The binder in this study covers a surface of helices and adjoining loops, with a mix of hydrophobic and polar side chains, on the Enterocin A Immunity protein of Leuconostoc fallax. All structures and outcomes here are computed, with a model judging each interface, and none is measured.

The target sequence, which may be one domain of the protein, is: MNKKDTALFSAIDIAYNDPDVKDNADLARILLNSAKALENGVNRQTIKTKLNNAIVGYSLTHNMKLPAAIVKLHQIISPSAEFSRGIPAIGQWLSR

The starting binder is a nanobody of 122 residues: QVQLVESGGGSVQPGGSLRLSCVVSGYTYRLFIVGWFRQVPGKGLEWVSGILWNGGTTYYADSVKGRFTISQDNAKNTVYLQMNSLKPEDTAMYYCAALITPPYTGSLKEYWGKGTQVTVSS

Predicted starting complex, target first:
């Protein structure tokens, strides 16, 4: 794995080993699937996108409950729009 | 002292439309996720729709896809739920909820509104 892949893997591993995540079967599965995909050579940005969607989906289907360790992981893999350097076609000026 | 206030509920006939609003007052540093939920008395809470505040990515339960649209107005800390083609089974108390990070902690906290009633009947 390259340096960026290793950093992503490490961030996932830190979240996975948090007590509030490790004992949560649904969250543990989400993180393990992302780690396996990264080891199998899946594109890092694809993994970040899928992981973010799974985290949001978990929160929404669990009455807005989300462990702090998962919030930290989300912030690492998907910085806020204020931190984005690209020009998204529907970026912050299209905040619907 | 964060508060979520829903409005826009009411009674409509099948096929009608309503627009719900959720205003977040007492704004903190970061809204993360805002969602709409609904509950029929005697049943569990059902997730309806959600929006990721930064970037504005939207999410919908299968039962409402194509009929409901969630949107946001960042300047007013407001989330909307446009409900079209309403059916009697959409009758419920609708709640908004938000995950918010207070300015001086890293902890997320969920906040819930008191709800607004939607009734779809002849």
């Amino acid at each position: 794995m390259n340096k960026k892949d290793t950093a992503l893997f490490s961030a996932i591993d830190i979240a996975y080993n948090d007590p509030d995540v490790k004992d949560n079967a649904d969250l543990a599965r989400i993180l393990l699937n992302s780690a396996k995909a990264l080891e199998n050579g899946v594109n890092r940005q694809t993994i970040k996108t899928k992981l973010n969607n799974a985290i949001v989906g978990y929160s929404l289907t669990h009455n807005m409950k989300l462990p702090a360790a998962i919030v930290k992981l989300h912030q690492i893999i998907s910085p806020s729009a204020e931190f984005s350097r690209g020009i998204p076609a529907i970026g912050q000026w299209l905040s619907r | 002292q964060v508060q979520l206030v829903e409005s826009g509920g009411g009674s409509v006939q099948p096929g009608g439309s309503l627009r719900l609003s959720c205003v977040v007052s007492g704004y903190t540093y970061r809204l993360f996720i805002v969602g709409w939920f609904r509950q029929v008395p005697g049943k569990g809470l059902e997730w309806v729709s959600g929006i990721l505040w930064n970037g504005g990515t939207t999410y919908y339960a299968d039962s409402v896809k194509g009929r409901f649209t969630i949107s946001q107005d960042n300047a007013k800390n407001t989330v909307y739920l446009q409900m079209n083609s309403l059916k009697p089974e959409d009758t419920a108390m609708y709640y908004c909820a938000a995950l918010i990070t207070p300015p001086y902690t890293g902890s997320l906290k969920e906040y819930w509104g008191k709800g607004t009633q939607v009734t779809v009947s002849s």

Numbering is sequential along each chain rather than by an antibody scheme. Each candidate carries one or more binder substitutions and is compared with the parent, the best design up to that point.

What happens when F32V in CDR1 is combined with N54R and Y59H in CDR2? The modelled interface deteriorates sharply, and the candidate has no dependable pose. In the parent, binder F32 rests against target L66 and H74, N54 meets target S80, and Y59 hydrogen-bonds to target N53 while lying over V56 and L60. Valine and histidine offer less hydrophobic surface, and arginine adds bulk and charge. Any of these could be responsible.

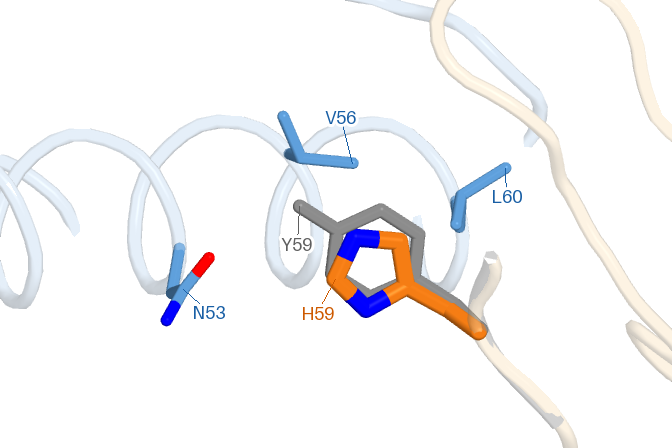
Y59H near target N53, V56 and L60, with the variant laid onto the earlier design's pose; in close-ups the old side chain is gray, the new one orange and the target's residues blue. Throughout, dashed lines are the polar contacts of just the one model drawn; the discussion ignores those that don't recur across predictions.

How does G55D in CDR2 fare? It comes out about level in the prediction and is not kept. Neither glycine nor aspartate holds a steady contact with the target, which may be why the charge is tolerated. Elsewhere, binder F32 gains target I55, L52 gains target V56, and the P102 backbone hydrogen-bonds to target Q75, while binder W112 loses target N63. These adjustments bring no clear net benefit.

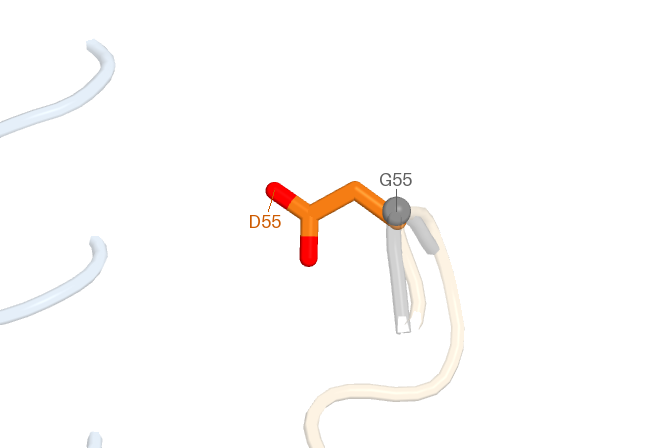
G55D, with the old binder laid onto the new pose and no target residue close enough to be drawn.

What does E110P do in CDR3? The modelled interface improves, and this candidate becomes the parent. The glutamate lies against target K65 and forms a salt bridge with it, whereas the proline sits against target M64. An exposed salt bridge is often worth little, since water competes for both charges. Proline's nonpolar ring probably suits the methionine better, and it may also steady the loop.

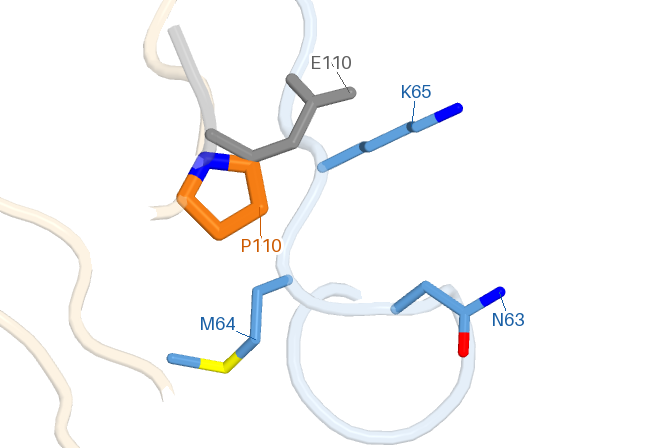
E110P with target N63, M64 and K65.

What follows from Y59L in CDR2 together with L99F and T105S in CDR3? The candidate falls far behind in the prediction, with no reliable placement on the target. Leucine cannot make binder Y59's hydrogen bond to target N53 and presents a different shape to V56 and L60. Binder L99 touches target M64, where phenylalanine might be too bulky. T105 has no steady contact in this parent, so the other substitutions are likelier causes, though neither is isolated.

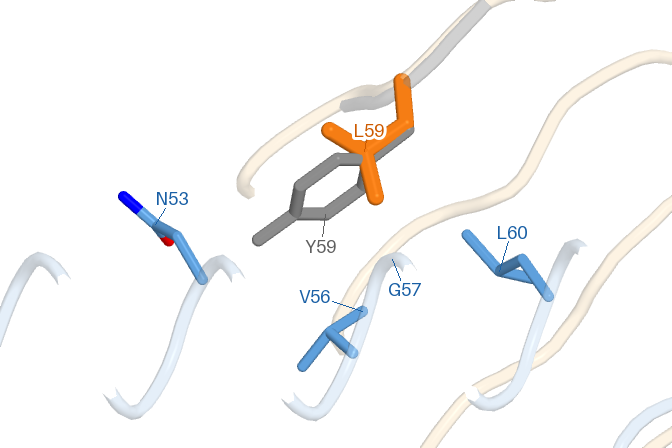
Y59L near target N53, V56, G57 and L60, with the variant laid onto the earlier design's pose.

How does the pairing of F32G in CDR1 and P110F in CDR3 perform? The modelled interface deteriorates greatly, leaving the pose uncertain. Glycine removes the binder ring that lies against target L66 and H74, and phenylalanine replaces the compact proline beside target M64. Both also allow the backbone more freedom. Lost contact, crowding and looser loops are all plausible explanations that this pair cannot separate.

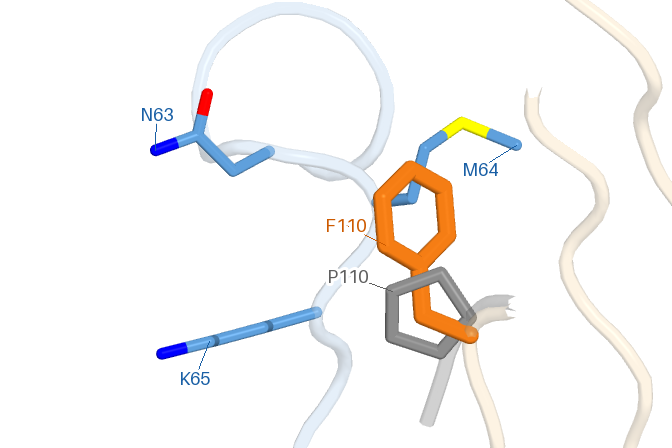
P110F near target N63, M64 and K65, with the variant laid onto the earlier design's pose.

What if G55D is joined by P102G and S107P in CDR3? This candidate comes out ahead in the prediction, and all three substitutions carry forward. Binder positions 55 and 102 have no steady target contact before or after. At 107, a serine with no regular partner becomes a proline resting on target A68. That small nonpolar contact may help, as may moving a rigid residue to another point in the loop. G55D alone is neutral in the earlier background, which points toward the CDR3 pair without singling out either member.

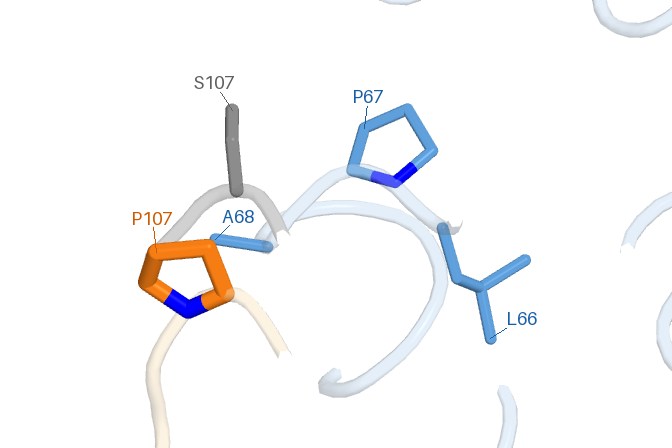
S107P with target L66, P67 and A68.

What is the effect of two acidic substitutions, Y59D in CDR2 and G106E in CDR3? The modelled interface deteriorates severely, and no convincing pose emerges. Binder Y59 hydrogen-bonds to target N53 and covers N53, V56 and L60, while G106 just grazes target A68 and V71. Each substitution would bring a carboxylate near nonpolar side chains, where shedding water is likely to be costly. Either or both could account for the result.

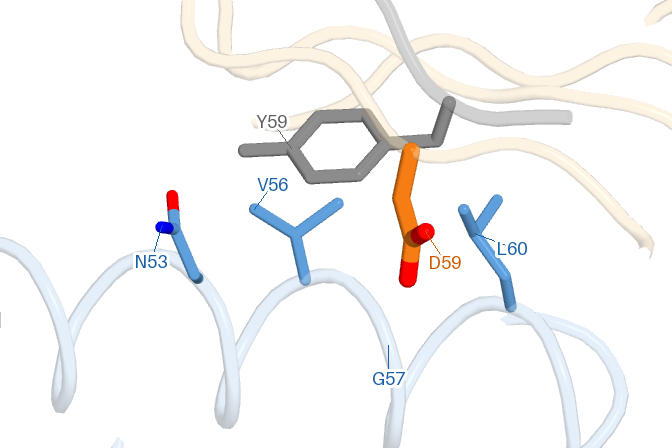
Y59D with target N53, V56, G57 and L60.

What does P103A change in CDR3? The modelled interface is essentially unchanged, and the parent stays. Neither proline nor alanine engages the target steadily here, so the proline's ring seems to contribute little, either as a contact or as a restraint on the loop.

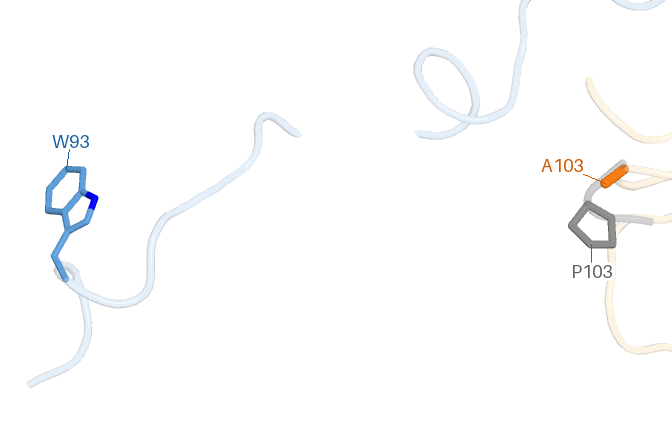
P103A with target W93.

How does R30Y in CDR1 compare? It comes out behind in the prediction. Binder R30 lies against target E82 and forms a salt bridge with it. The tyrosine instead meets target H74 and Q75, and the binder shifts its pose. The new contacts apparently fail to make up for the lost charge pair or the displacement, so giving up a salt bridge has to be judged site by site.

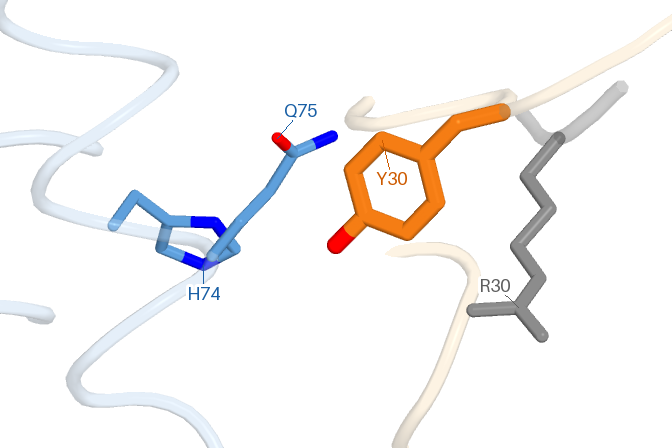
R30Y with target H74 and Q75, the old binder laid onto the new pose.

What comes of A98P at the base of CDR3? The modelled interface deteriorates drastically, and the binder cannot be placed with confidence. Binder A98 only brushes target M64, so its own contact hardly explains the loss. Proline lacks a backbone amide hydrogen and restricts the chain's angles, and it may distort the strand that holds neighbouring A97 and L99 toward the target.

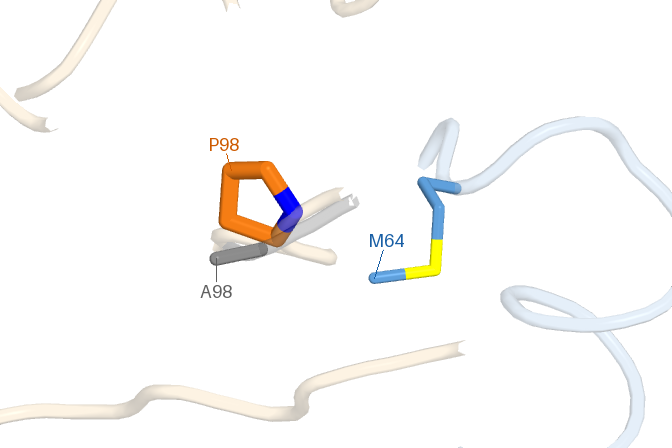
A98P near target M64, with the variant laid onto the earlier design's pose.

How do Y104W, T105Y and L108E perform together in CDR3? The candidate lands far behind in the prediction, without a trustworthy pose. Binder Y104 has no steady partner, but in this parent T105 touches target K72 and hydrogen-bonds to Q75, and L108 rests on target V71. Larger rings could crowd the loop, and glutamate is a poor match for a valine. The share of each is unknown.

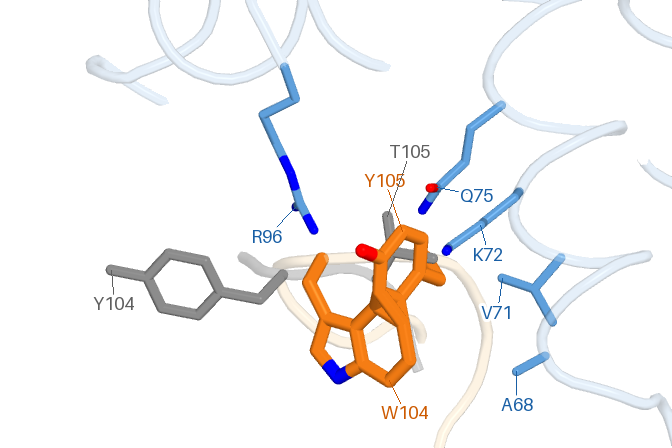
T105Y and Y104W near target A68, V71, K72, Q75 and R96, with the variant laid onto the earlier design's pose.

What results from T57Y and Y59F in CDR2 with T105N in CDR3? The modelled interface deteriorates by a wide margin, and the pose moves. Binder Y57 leans on target N53, which the threonine only skims. F59 covers target V56, G57 and L60 but has no hydroxyl to bond with N53. N105 gives up target K72 and Q75 for a faint touch on R85. Binder F32 also loses target L66, and L108 loses V71. The scattered losses seem to outweigh the new contacts, although no single substitution can be blamed.

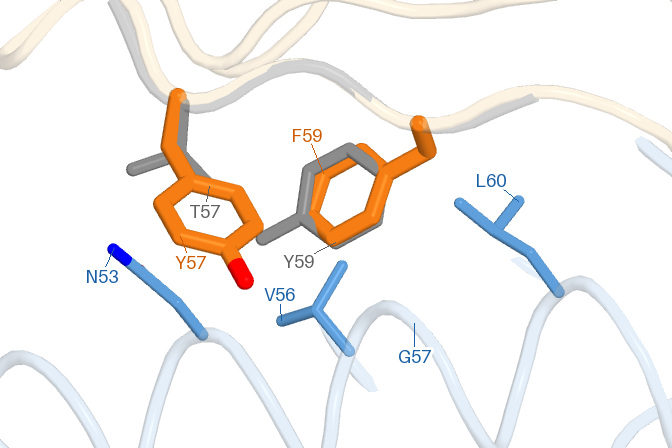
Y59F and T57Y with target N53, V56, G57 and L60, the old binder laid onto the new pose.

What does K109Q do in CDR3? The candidate draws roughly even in the prediction and is set aside. The lysine has no steady contact, and the glutamine only just reaches target K65. Removing a positive charge near a target lysine might ease repulsion, but any such effect appears negligible.

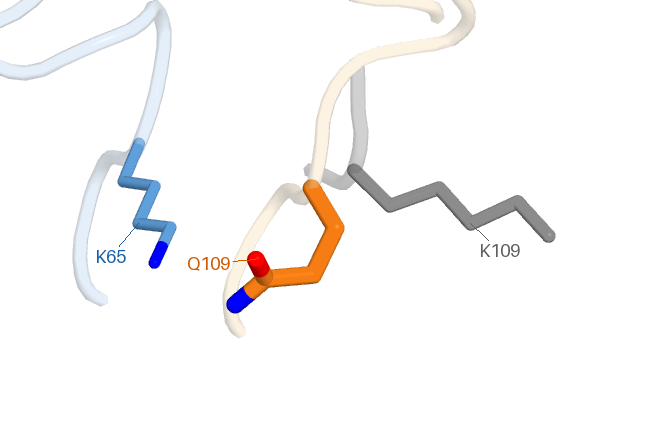
K109Q with target K65.

And if K109Q is paired with I33A in CDR1? The modelled interface improves, and the candidate becomes the parent in a different pose. Binder I33 touches target V56, L60 and M64, while alanine keeps only L60. Position 109 has no steady contact in either design. Since K109Q alone is neutral on the same parent, I33A is the likely driver. The smaller side chain may let the surrounding binder surface settle more favorably, even though it touches less itself.

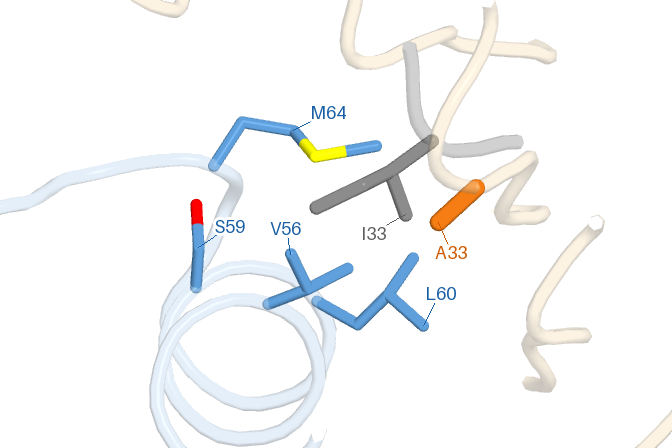
I33A with target V56, S59, L60 and M64.

How does F32E in CDR1 fare? The modelled interface holds about steady, and the phenylalanine is retained. In the present pose, binder F32 lies against target N52, V56 and H74. Glutamate keeps V56, loses H74 and hydrogen-bonds to N52, a polar gain that may offset the missing ring. An aromatic residue is therefore not required here in this pose, which also cautions against pinning the earlier losses on F32V or F32G.

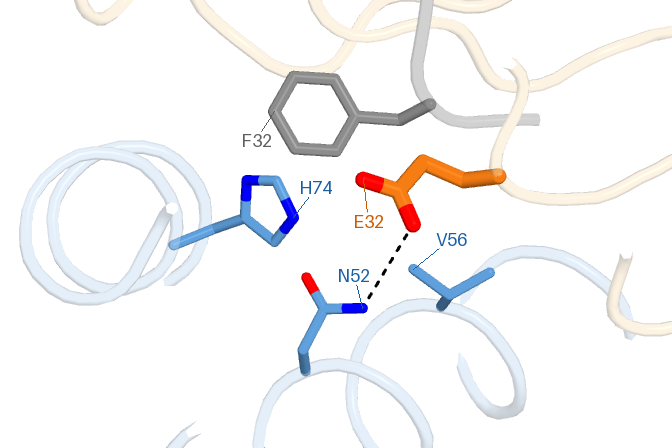
F32E with target N52, V56 and H74.

What happens with G50A in CDR2? The candidate comes out far behind in the prediction, with no well-defined pose. Binder G50 makes only glancing contact with target L60. Its lack of a side chain probably leaves room for that leucine, so even an added methyl group could clash with it or disturb nearby binder residues.

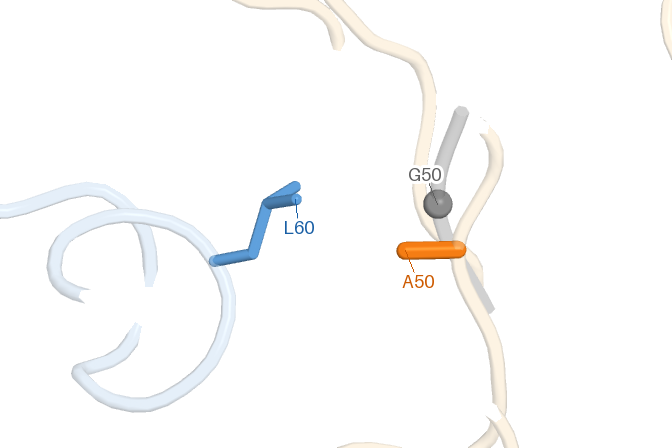
G50A near target L60, with the variant laid onto the earlier design's pose.

The best design overall carries I33A, G55D, P102G, S107P, K109Q and E110P. It comes out far ahead of the start in the prediction, and its interface is modelled with confidence.

Its sequence is: QVQLVESGGGSVQPGGSLRLSCVVSGYTYRLFAVGWFRQVPGKGLEWVSGILWNDGTTYYADSVKGRFTISQDNAKNTVYLQMNSLKPEDTAMYYCAALITGPYTGPLQPYWGKGTQVTVSS

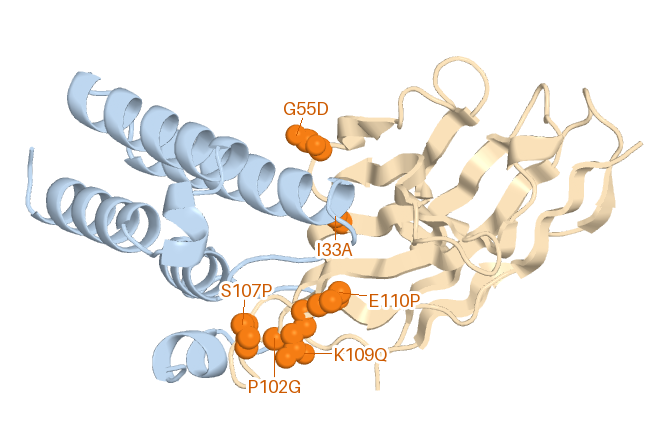
The whole final complex, with the target pale blue, the binder pale orange and the side chains that differ from the start as orange spheres.

The predictions favor a binder that fits closely around target V56, L60 and M64. Target M64 takes hydrophobic partners, namely binder F37, A97, L99, P110 and W112, with proline preferred to glutamate at 110. Target L60 suits small residues at binder 33 and 50, alanine and glycine, alongside the ring of Y59. Target V56 is covered by binder F32, L52 and L99, although position 32 also accepts a glutamate that bonds to target N52. Around this core, binder L108 meets target H74 and W47 meets T61. Hydrogen bonds link binder N54 to target N53, the L45 backbone to target N63, and Y29 to the backbone of target P79.

Binder positions 55, 103 and 109 tolerate the substitutions tried. The predictions argue against added bulk at 50, proline at 98 and tyrosine in place of R30. More tentatively, since the evidence comes from combined substitutions, they favor keeping Y59 and keeping acidic side chains away from the nonpolar surface at target L60 and V71.